# Fitting a nanobody to a colicin E3-like ribonuclease domain

One arginine on this target meets much of the starting nanobody at once, with aromatic side chains around it and hydrogen bonds running to the binder's backbone. It belongs to a colicin E3-like ribonuclease domain-containing protein from Actinomycetota, and the binder is a 117-residue VHH.

Target sequence: MPYQSIPENCFIRRLERYFYRGRHIWISNDRRFRYTWDSLHGEVEAYTRRGWHVGVLDCNGRQIGGAVKGRRIDV

Starting nanobody: QVQLQESGGGLVEAGGSLRLSCLGSGLYFDLIAMGWFRQAPGKEREFVASINFIGGSTNYADSVKGRFTISRDNAKNTVYLQMSSLKPEDTAVYYCAGKDHLDNLVWGQGTQVTVSS

Computed backbone of the complex, before any changes:
Amino acid sequence: MPYQSIPENCFIRRLERYFYRGRHIWISNDRRFRYTWDSLHGEVEAYTRRGWHVGVLDCNGRQIGGAVKGRRIDV
Amino acid sequence: QVQLQESGGGLVEAGGSLRLSCLGSGLYFDLIAMGWFRQAPGKEREFVASINFIGGSTNYADSVKGRFTISRDNAKNTVYLQMSSLKPEDTAVYYCAGKDHLDNLVWGQGTQVTVSS
Repeated sequence: MPYQSIPENCFIRRLERYFYRGRHIWISNDRRFRYTWDSLHGEVEAYTRRGWHVGVLDCNGRQIGGAVKGRRIDV
Repeated sequence: QVQLQESGGGLVEAGGSLRLSCLGSGLYFDLIAMGWFRQAPGKEREFVASINFIGGSTNYADSVKGRFTISRDNAKNTVYLQMSSLKPEDTAVYYCAGKDHLDNLVWGQGTQVTVSS
């Protein structure tokens, strides 16, 4: 099953990034949100700064999916 | 506890411009979106514009597209509604609303906009 790399035009490529607990995490410019790259679906997963899932974005930053209740990551 | 305070309403001639502001305080950083709604006398509150903080996208009611612009200033915890080409039918109380990650809504007190012909 092919995994998708982050497209060159994806907005997260322009954001500050750090590595924590086995994953790359991007920080929104207003520092409210954290993003991860879902290479299986080619999507951006968005979390609060405390790590709660709040939605799925496309590479233009448009929300294409809602929060998954109870899903979180370490940030 | 997020608190929202609108300002910038007033009386303006048709064709004029006005900028509304919504200042957030308290747990403002927990909001994932903010928007503007309006309510004319005897009518239901209706959506005007929103800005999604998660990715920065904006959305507008068809009746205001091309005339109104929503924006934010992160340094001031403020969201703006720039209104141009105002019409008498834009007369309403304008409310700022915020949404947190649990889909709870918070409302401001409202600011009156009156457009005279």

Numbering runs sequentially along each chain, without an antibody scheme. All structures and changes in binding here are computed, and none is measured.

That arginine is the target's Arg32, contacted by the binder's CDR1 and CDR2 loops. CDR1 also reaches the target's Arg49 and Arg50, while CDR2 meets a nonpolar patch around its Phe33. Each round tests substitutions against the current lead, initially the starting nanobody.

## I54L/G55R

In CDR2, Ile54 rests against the target's Phe33, Val54 and Leu57 and makes a backbone hydrogen bond to its Tyr35. Gly55 only grazes the target's Leu57 and Gly61. What does I54L/G55R do to binding?

Predicted binding improves greatly, and this becomes the current lead. Leu54 keeps the nonpolar contacts and adds the target's Ala46, though the Tyr35 bond goes. Arg55 hydrogen-bonds to the target's Gln63, which the binder's Asn52 releases. Either substitution could be responsible.

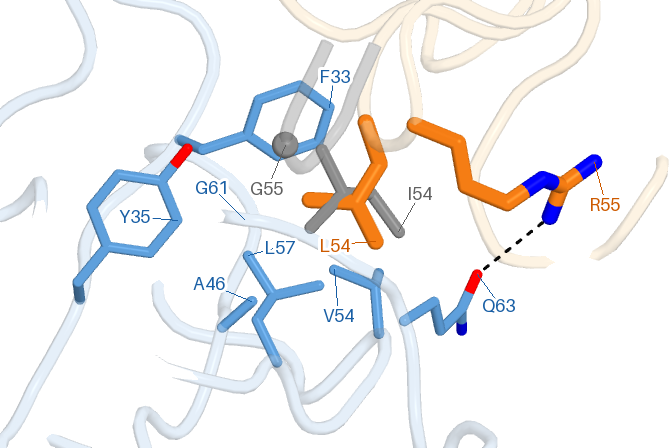
I54L/G55R near the target's Phe33, Ala46, Val54, Leu57 and Gln63, with old side chains gray, new ones orange and target residues blue. Each close-up shows one of several predicted models, with close polar atoms joined by dashes; some don't hold up in repeat predictions, and the text doesn't count them.

## L102R

The binder's Leu102, in CDR3, has no lasting contact with the target. Does L102R improve recognition?

No, predicted recognition is far worse, and no reliable pose emerges. Lost contacts cannot explain this. Added positive charge may be unwelcome near an arginine-rich site.

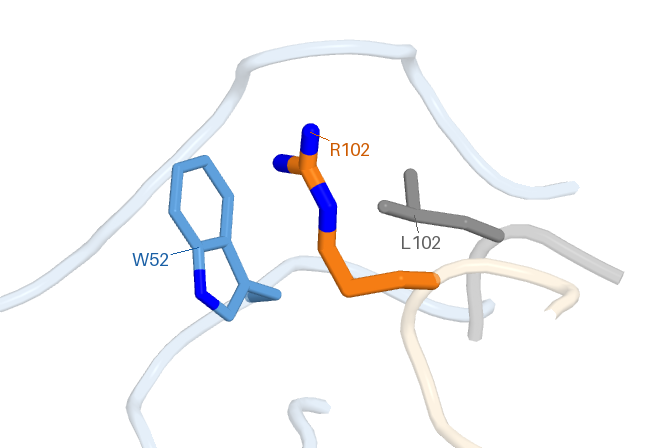
L102R overlaid on the earlier pose, with the target's Trp52.

## F53Y

Phe53 in CDR2 lies against the target's Arg32 and Phe33. Does binding survive F53Y intact?

No, it is predicted to weaken. Tyr53 touches the same residues, so the contacts leave the loss unexplained. Perhaps its hydroxyl gives up water without finding a partner.

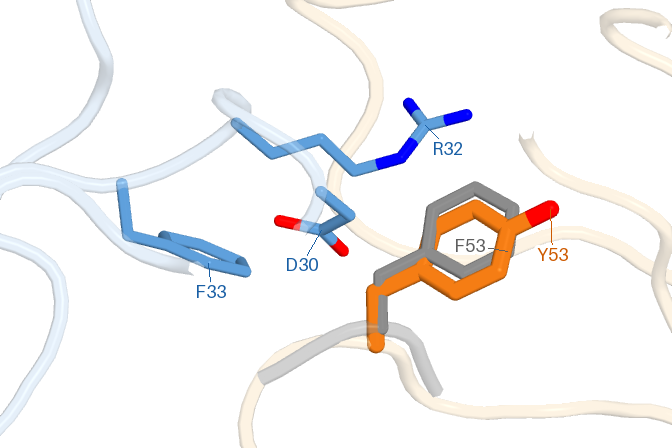
F53Y beside the target's Asp30, Arg32 and Phe33.

## L31K

Leu31 in CDR1 hydrogen-bonds to the target's Arg32 through its backbone. How does L31K affect binding?

Modelled binding falls sharply, leaving no dependable pose. Lysine could make the same backbone bond, so the side chain probably matters, whether through lost nonpolar bulk or a positive charge near the target's arginines.

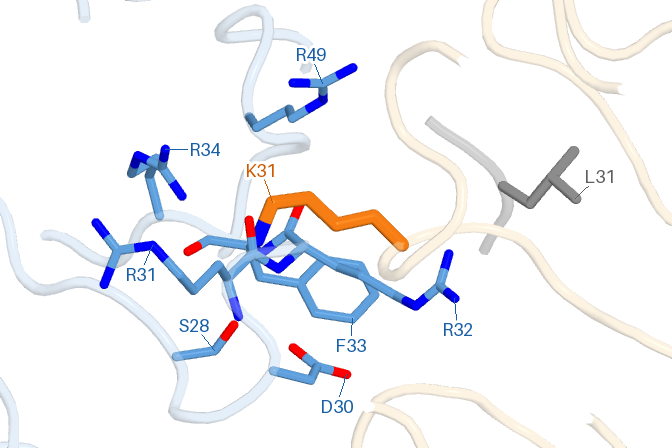
L31K superimposed on the earlier pose, near the target's Arg31, Arg32, Phe33 and Arg49.

## L31E/F53E

The binder's Leu31 and Phe53 both engage the target's Arg32, and Phe53 also meets its Phe33. Does making both acidic with L31E/F53E improve recognition?

No, computed recognition worsens greatly, with no convincing pose. The two effects cannot be separated, but complementary charge seems a poor trade for nonpolar side chains here.

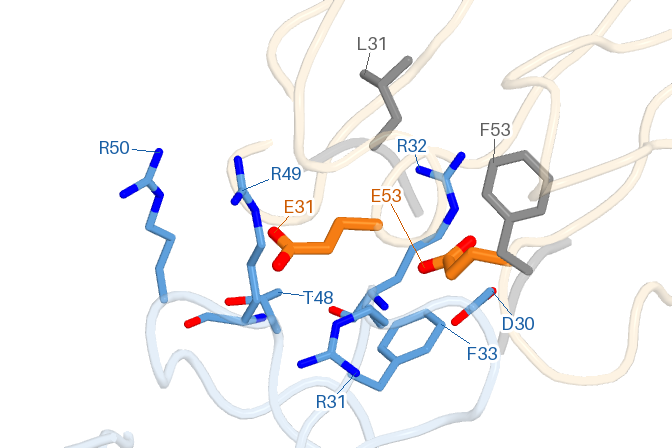
L31E/F53E placed on the earlier pose, near the target's Arg32, Phe33, Arg49 and Arg50.

## I32G/F53M

Ile32 in CDR1 shares the target's Phe33 with the binder's Phe53, which also touches the target's Arg32. Does binding withstand I32G/F53M?

No, it is predicted to weaken severely, and the pose is uncertain. Glycine removes a side chain and methionine swaps a rigid ring for a flexible chain. Either could loosen the fit.

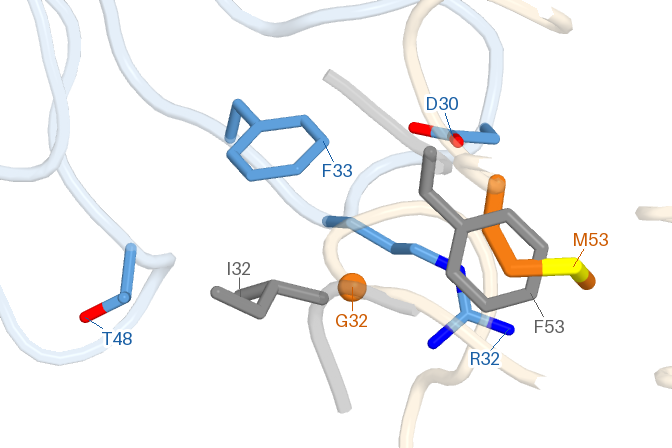
I32G/F53M overlaid on the earlier pose, beside the target's Arg32 and Phe33.

## I32F

The binder's Ile32 still leans on the target's Phe33. What comes of enlarging it with I32F?

Predicted binding is far poorer, and no trustworthy pose is found. Phenylalanine is also nonpolar, so the likely problem is shape: the space may suit a compact, branched side chain.

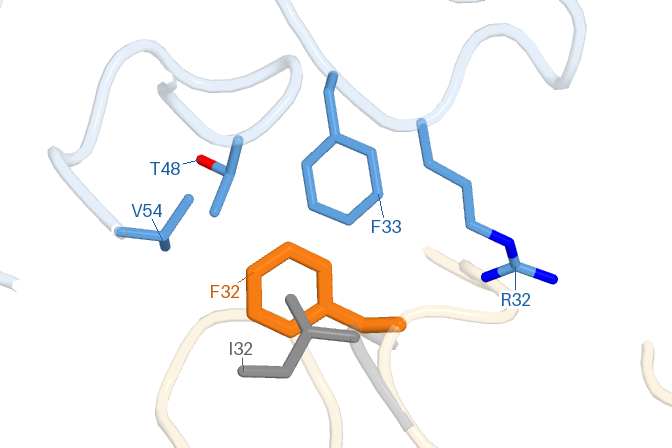
I32F set on the earlier pose, near the target's Arg32, Phe33, Thr48 and Val54.

## L27D

Leu27 in CDR1 only brushes the target's Arg49 and Arg50. Does L27D give better recognition?

Yes, predicted recognition improves, and L27D joins the current lead. Asp27 forms salt bridges with both arginines. A leucine offers little to their charged tips, so the gain plausibly comes from placing a carboxylate within reach.

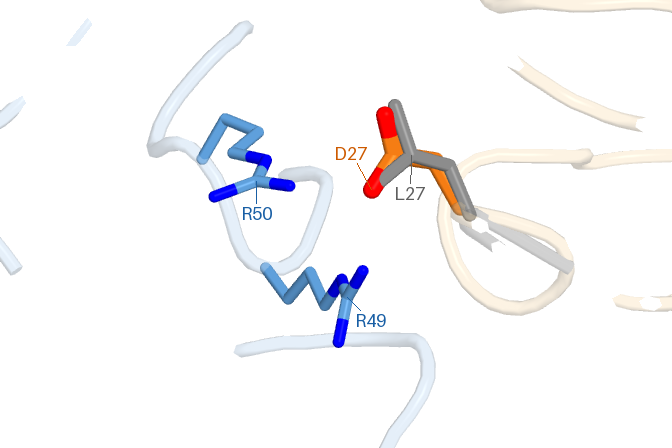
L27D beside the target's Arg49 and Arg50.

## Y28F/D30W

In CDR1, Tyr28 lies along the target's Arg32 and hydrogen-bonds to it through both backbone and side chain. The binder's Asp30 forms salt bridges with the target's Arg49 and Arg50. Does binding come through Y28F/D30W intact?

No, modelled binding drops steeply and the pose becomes unreliable. The pair removes a hydroxyl and a carboxylate, both good arginine partners, and adds bulk. Which matters most is unresolved.

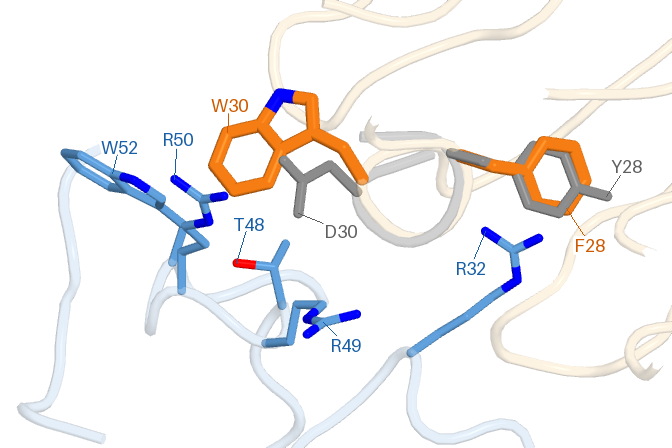
Y28F/D30W near the target's Arg32, Arg49, Arg50 and Trp52.

## N52R

Asn52 in CDR2 has no persistent target contact in the current lead. What is the outcome of N52R?

Binding is predicted to be much weaker. Arg52 finds no steady partner and the pose shifts, separating the binder's Ile32 from the target's Phe33, and its Arg55 from the target's Gln63. A long, charged side chain may disturb how the loop sits.

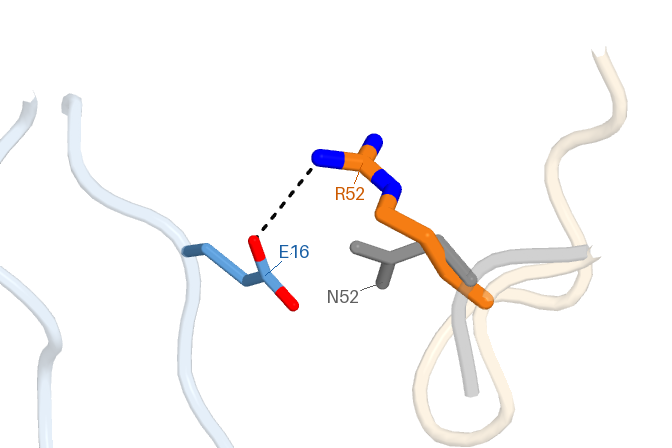
N52R with the old binder laid onto the new pose, showing the target's Glu16.

## F53L/L54V

The binder's Phe53 contacts the target's Arg32 and Phe33, while its Leu54 covers the target's Phe33, Ala46, Val54 and Leu57. Does F53L/L54V improve recognition?

No, computed recognition is far worse, without a credible pose. Both side chains shrink, which may leave the nonpolar patch underfilled, though this round cannot single out either.

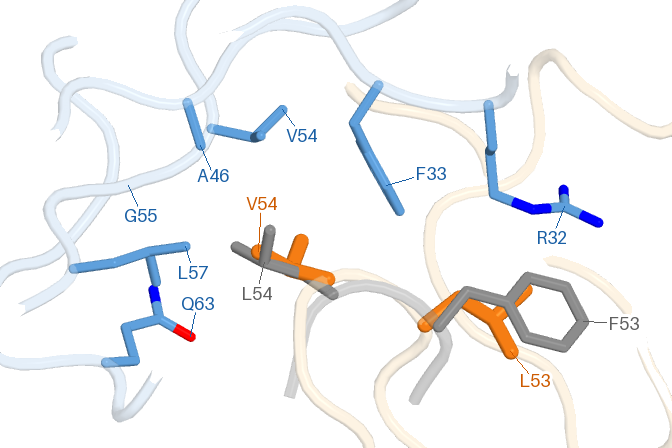
F53L/L54V near the target's Arg32, Phe33, Ala46, Val54 and Leu57.

## R55I

The binder's Arg55 rests on the target's Gln63 and hydrogen-bonds to it. Does binding survive R55I?

Yes, and it is predicted to improve, so R55I enters the current lead. Ile55 makes only glancing contact with the target's Leu57, Gly61 and Gln63, which hardly explains the gain. Shedding a positive charge may help, and the hydrogen bond appears dispensable.

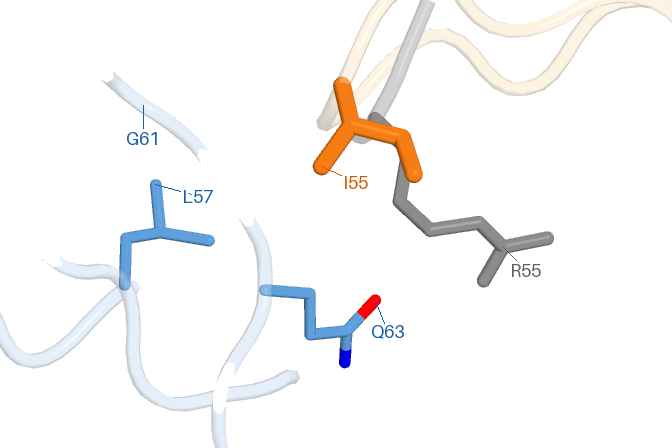
R55I beside the target's Leu57, Gly61 and Gln63.

## F53L

The binder's Phe53 remains against the target's Arg32 and Phe33. What does F53L do on its own?

Predicted binding is about the same, and the current lead keeps Phe53. Leu53 touches the same residues, although the binder's Tyr28 loses its side-chain hydrogen bond to the target's Arg32. A ring seems optional here. That points to L54V as the trouble in F53L/L54V, although position 55 has changed since.

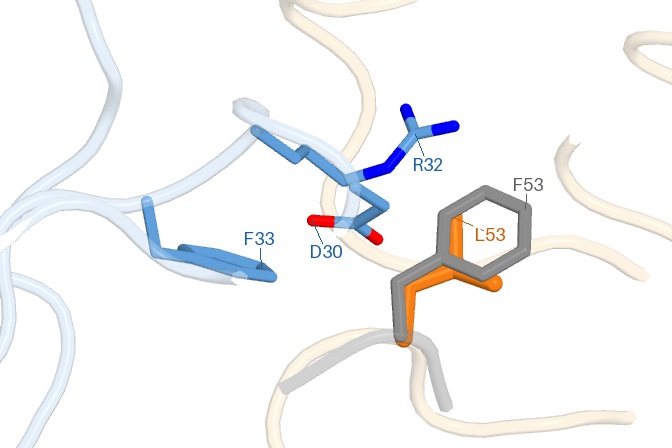
F53L beside the target's Asp30, Arg32 and Phe33.

## F29Y/L54I

Phe29 in CDR1 sits against the target's Arg32 and Arg49, and the binder's Leu54 spans the target's Phe33, Ala46, Val54 and Leu57. Does F29Y/L54I enhance recognition?

No, modelled recognition worsens. Tyr29 keeps its neighbors, but Ile54 loses the target's Ala46 and Leu57, and the binder's Asp27 loses its salt bridge to the target's Arg49. Either loss could contribute.

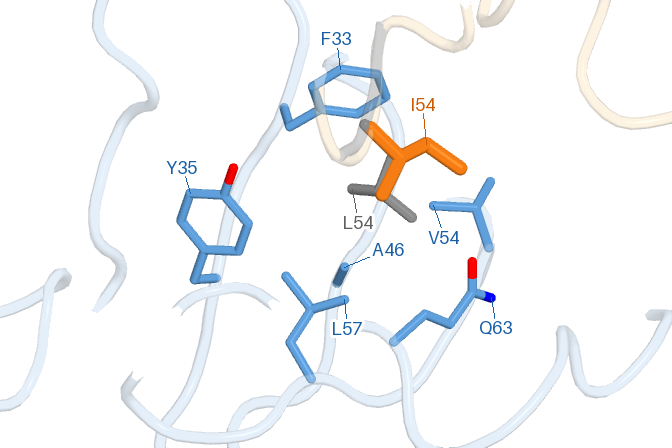
The L54I substitution near the target's Phe33, Ala46, Val54 and Leu57.

## D30R

The binder's Asp30 pairs with the target's Arg49 and Arg50. Does binding hold up under D30R?

No, it is predicted to weaken greatly. Arg30 makes no lasting contact, and the binder's Asp27 also lets go of the target's Arg49. Reversing the charge probably turns attraction into repulsion.

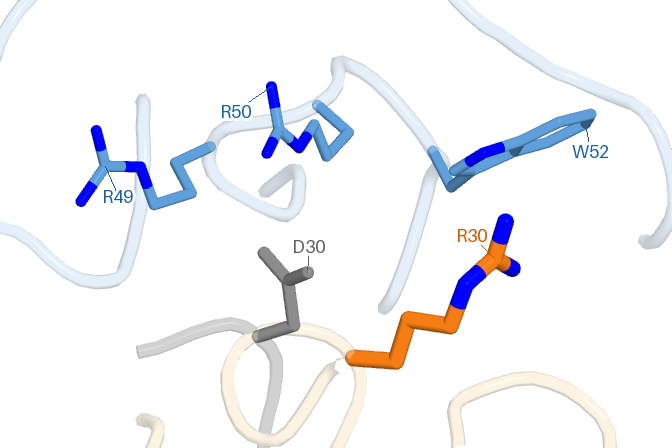
D30R near the target's Arg49, Arg50 and Trp52.

## L54F

The binder's Leu54 nestles among the target's Phe33, Ala46, Val54 and Leu57. How does binding respond to L54F?

Computed binding is far worse. Phe54 keeps those contacts and also reaches the target's Gly55 and Gln63, so touching more is no guarantee of fitting better. The ring may crowd the patch.

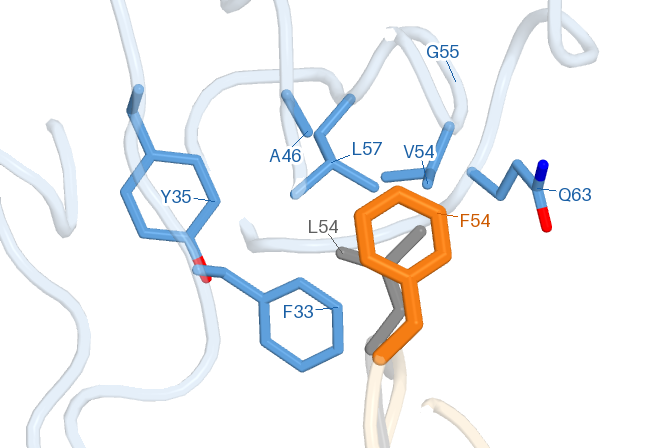
L54F among the target's Phe33, Ala46, Val54, Gly55, Leu57 and Gln63.

## L54I

The binder's Leu54 has the same partners: the target's Phe33, Ala46, Val54 and Leu57. Does L54I alone improve recognition?

No, predicted recognition declines. Ile54 retains only the target's Phe33 and Val54. Isoleucine matches leucine in size but branches nearer the backbone, which seems to cover this patch less well. This suggests that leucine contributed to the first round's gain, and that L54I could account for the loss with F29Y/L54I.

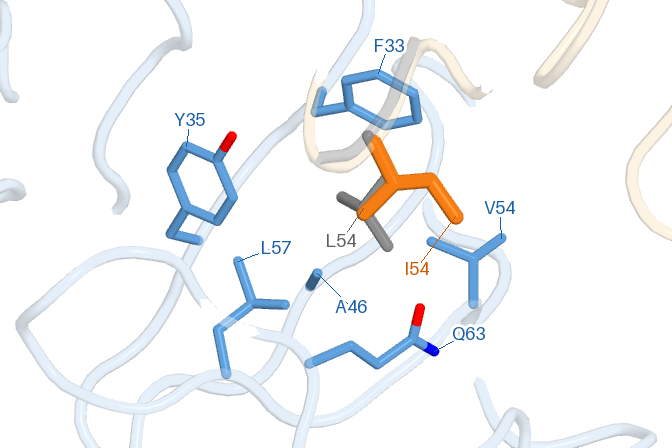
L54I near the target's Phe33, Ala46, Val54 and Leu57.

## What this target wants

The best design carries L27D/I54L/G55I. Its modelled interface is confident, and it is predicted to bind far better than the starting nanobody.

Final nanobody: QVQLQESGGGLVEAGGSLRLSCLGSGDYFDLIAMGWFRQAPGKEREFVASINFLIGSTNYADSVKGRFTISRDNAKNTVYLQMSSLKPEDTAVYYCAGKDHLDNLVWGQGTQVTVSS

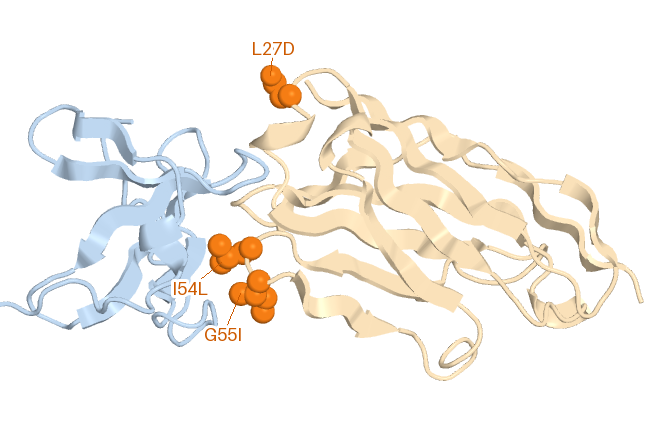
The final complex, with the target pale blue, the binder pale orange and the side chains that differ from the start as orange spheres.

The predictions favor an acidic CDR1, with the binder's Asp27 and Asp30 facing the target's Arg49 and Arg50. The binder's Tyr28, Phe29 and Leu31 backbone hold the target's Arg32, though the first two are never varied alone. Further out, framework Arg72 and Asn74 meet the target's Asp30, and His101 in CDR3 meets its Thr48 and Trp52, all untested.

Around the target's Phe33, the predictions favor nonpolar side chains of a particular shape: isoleucine at binder position 32, phenylalanine or leucine at 53, and leucine at 54. At 55, isoleucine does better than arginine.

They disfavor new positive charge at binder positions 30, 31, 52 and 102, phenylalanine at 32 or 54, and tyrosine at 53. Acid appears to help where it reaches the target's Arg49 and Arg50, but not when it replaces the binder's Leu31 and Phe53 together.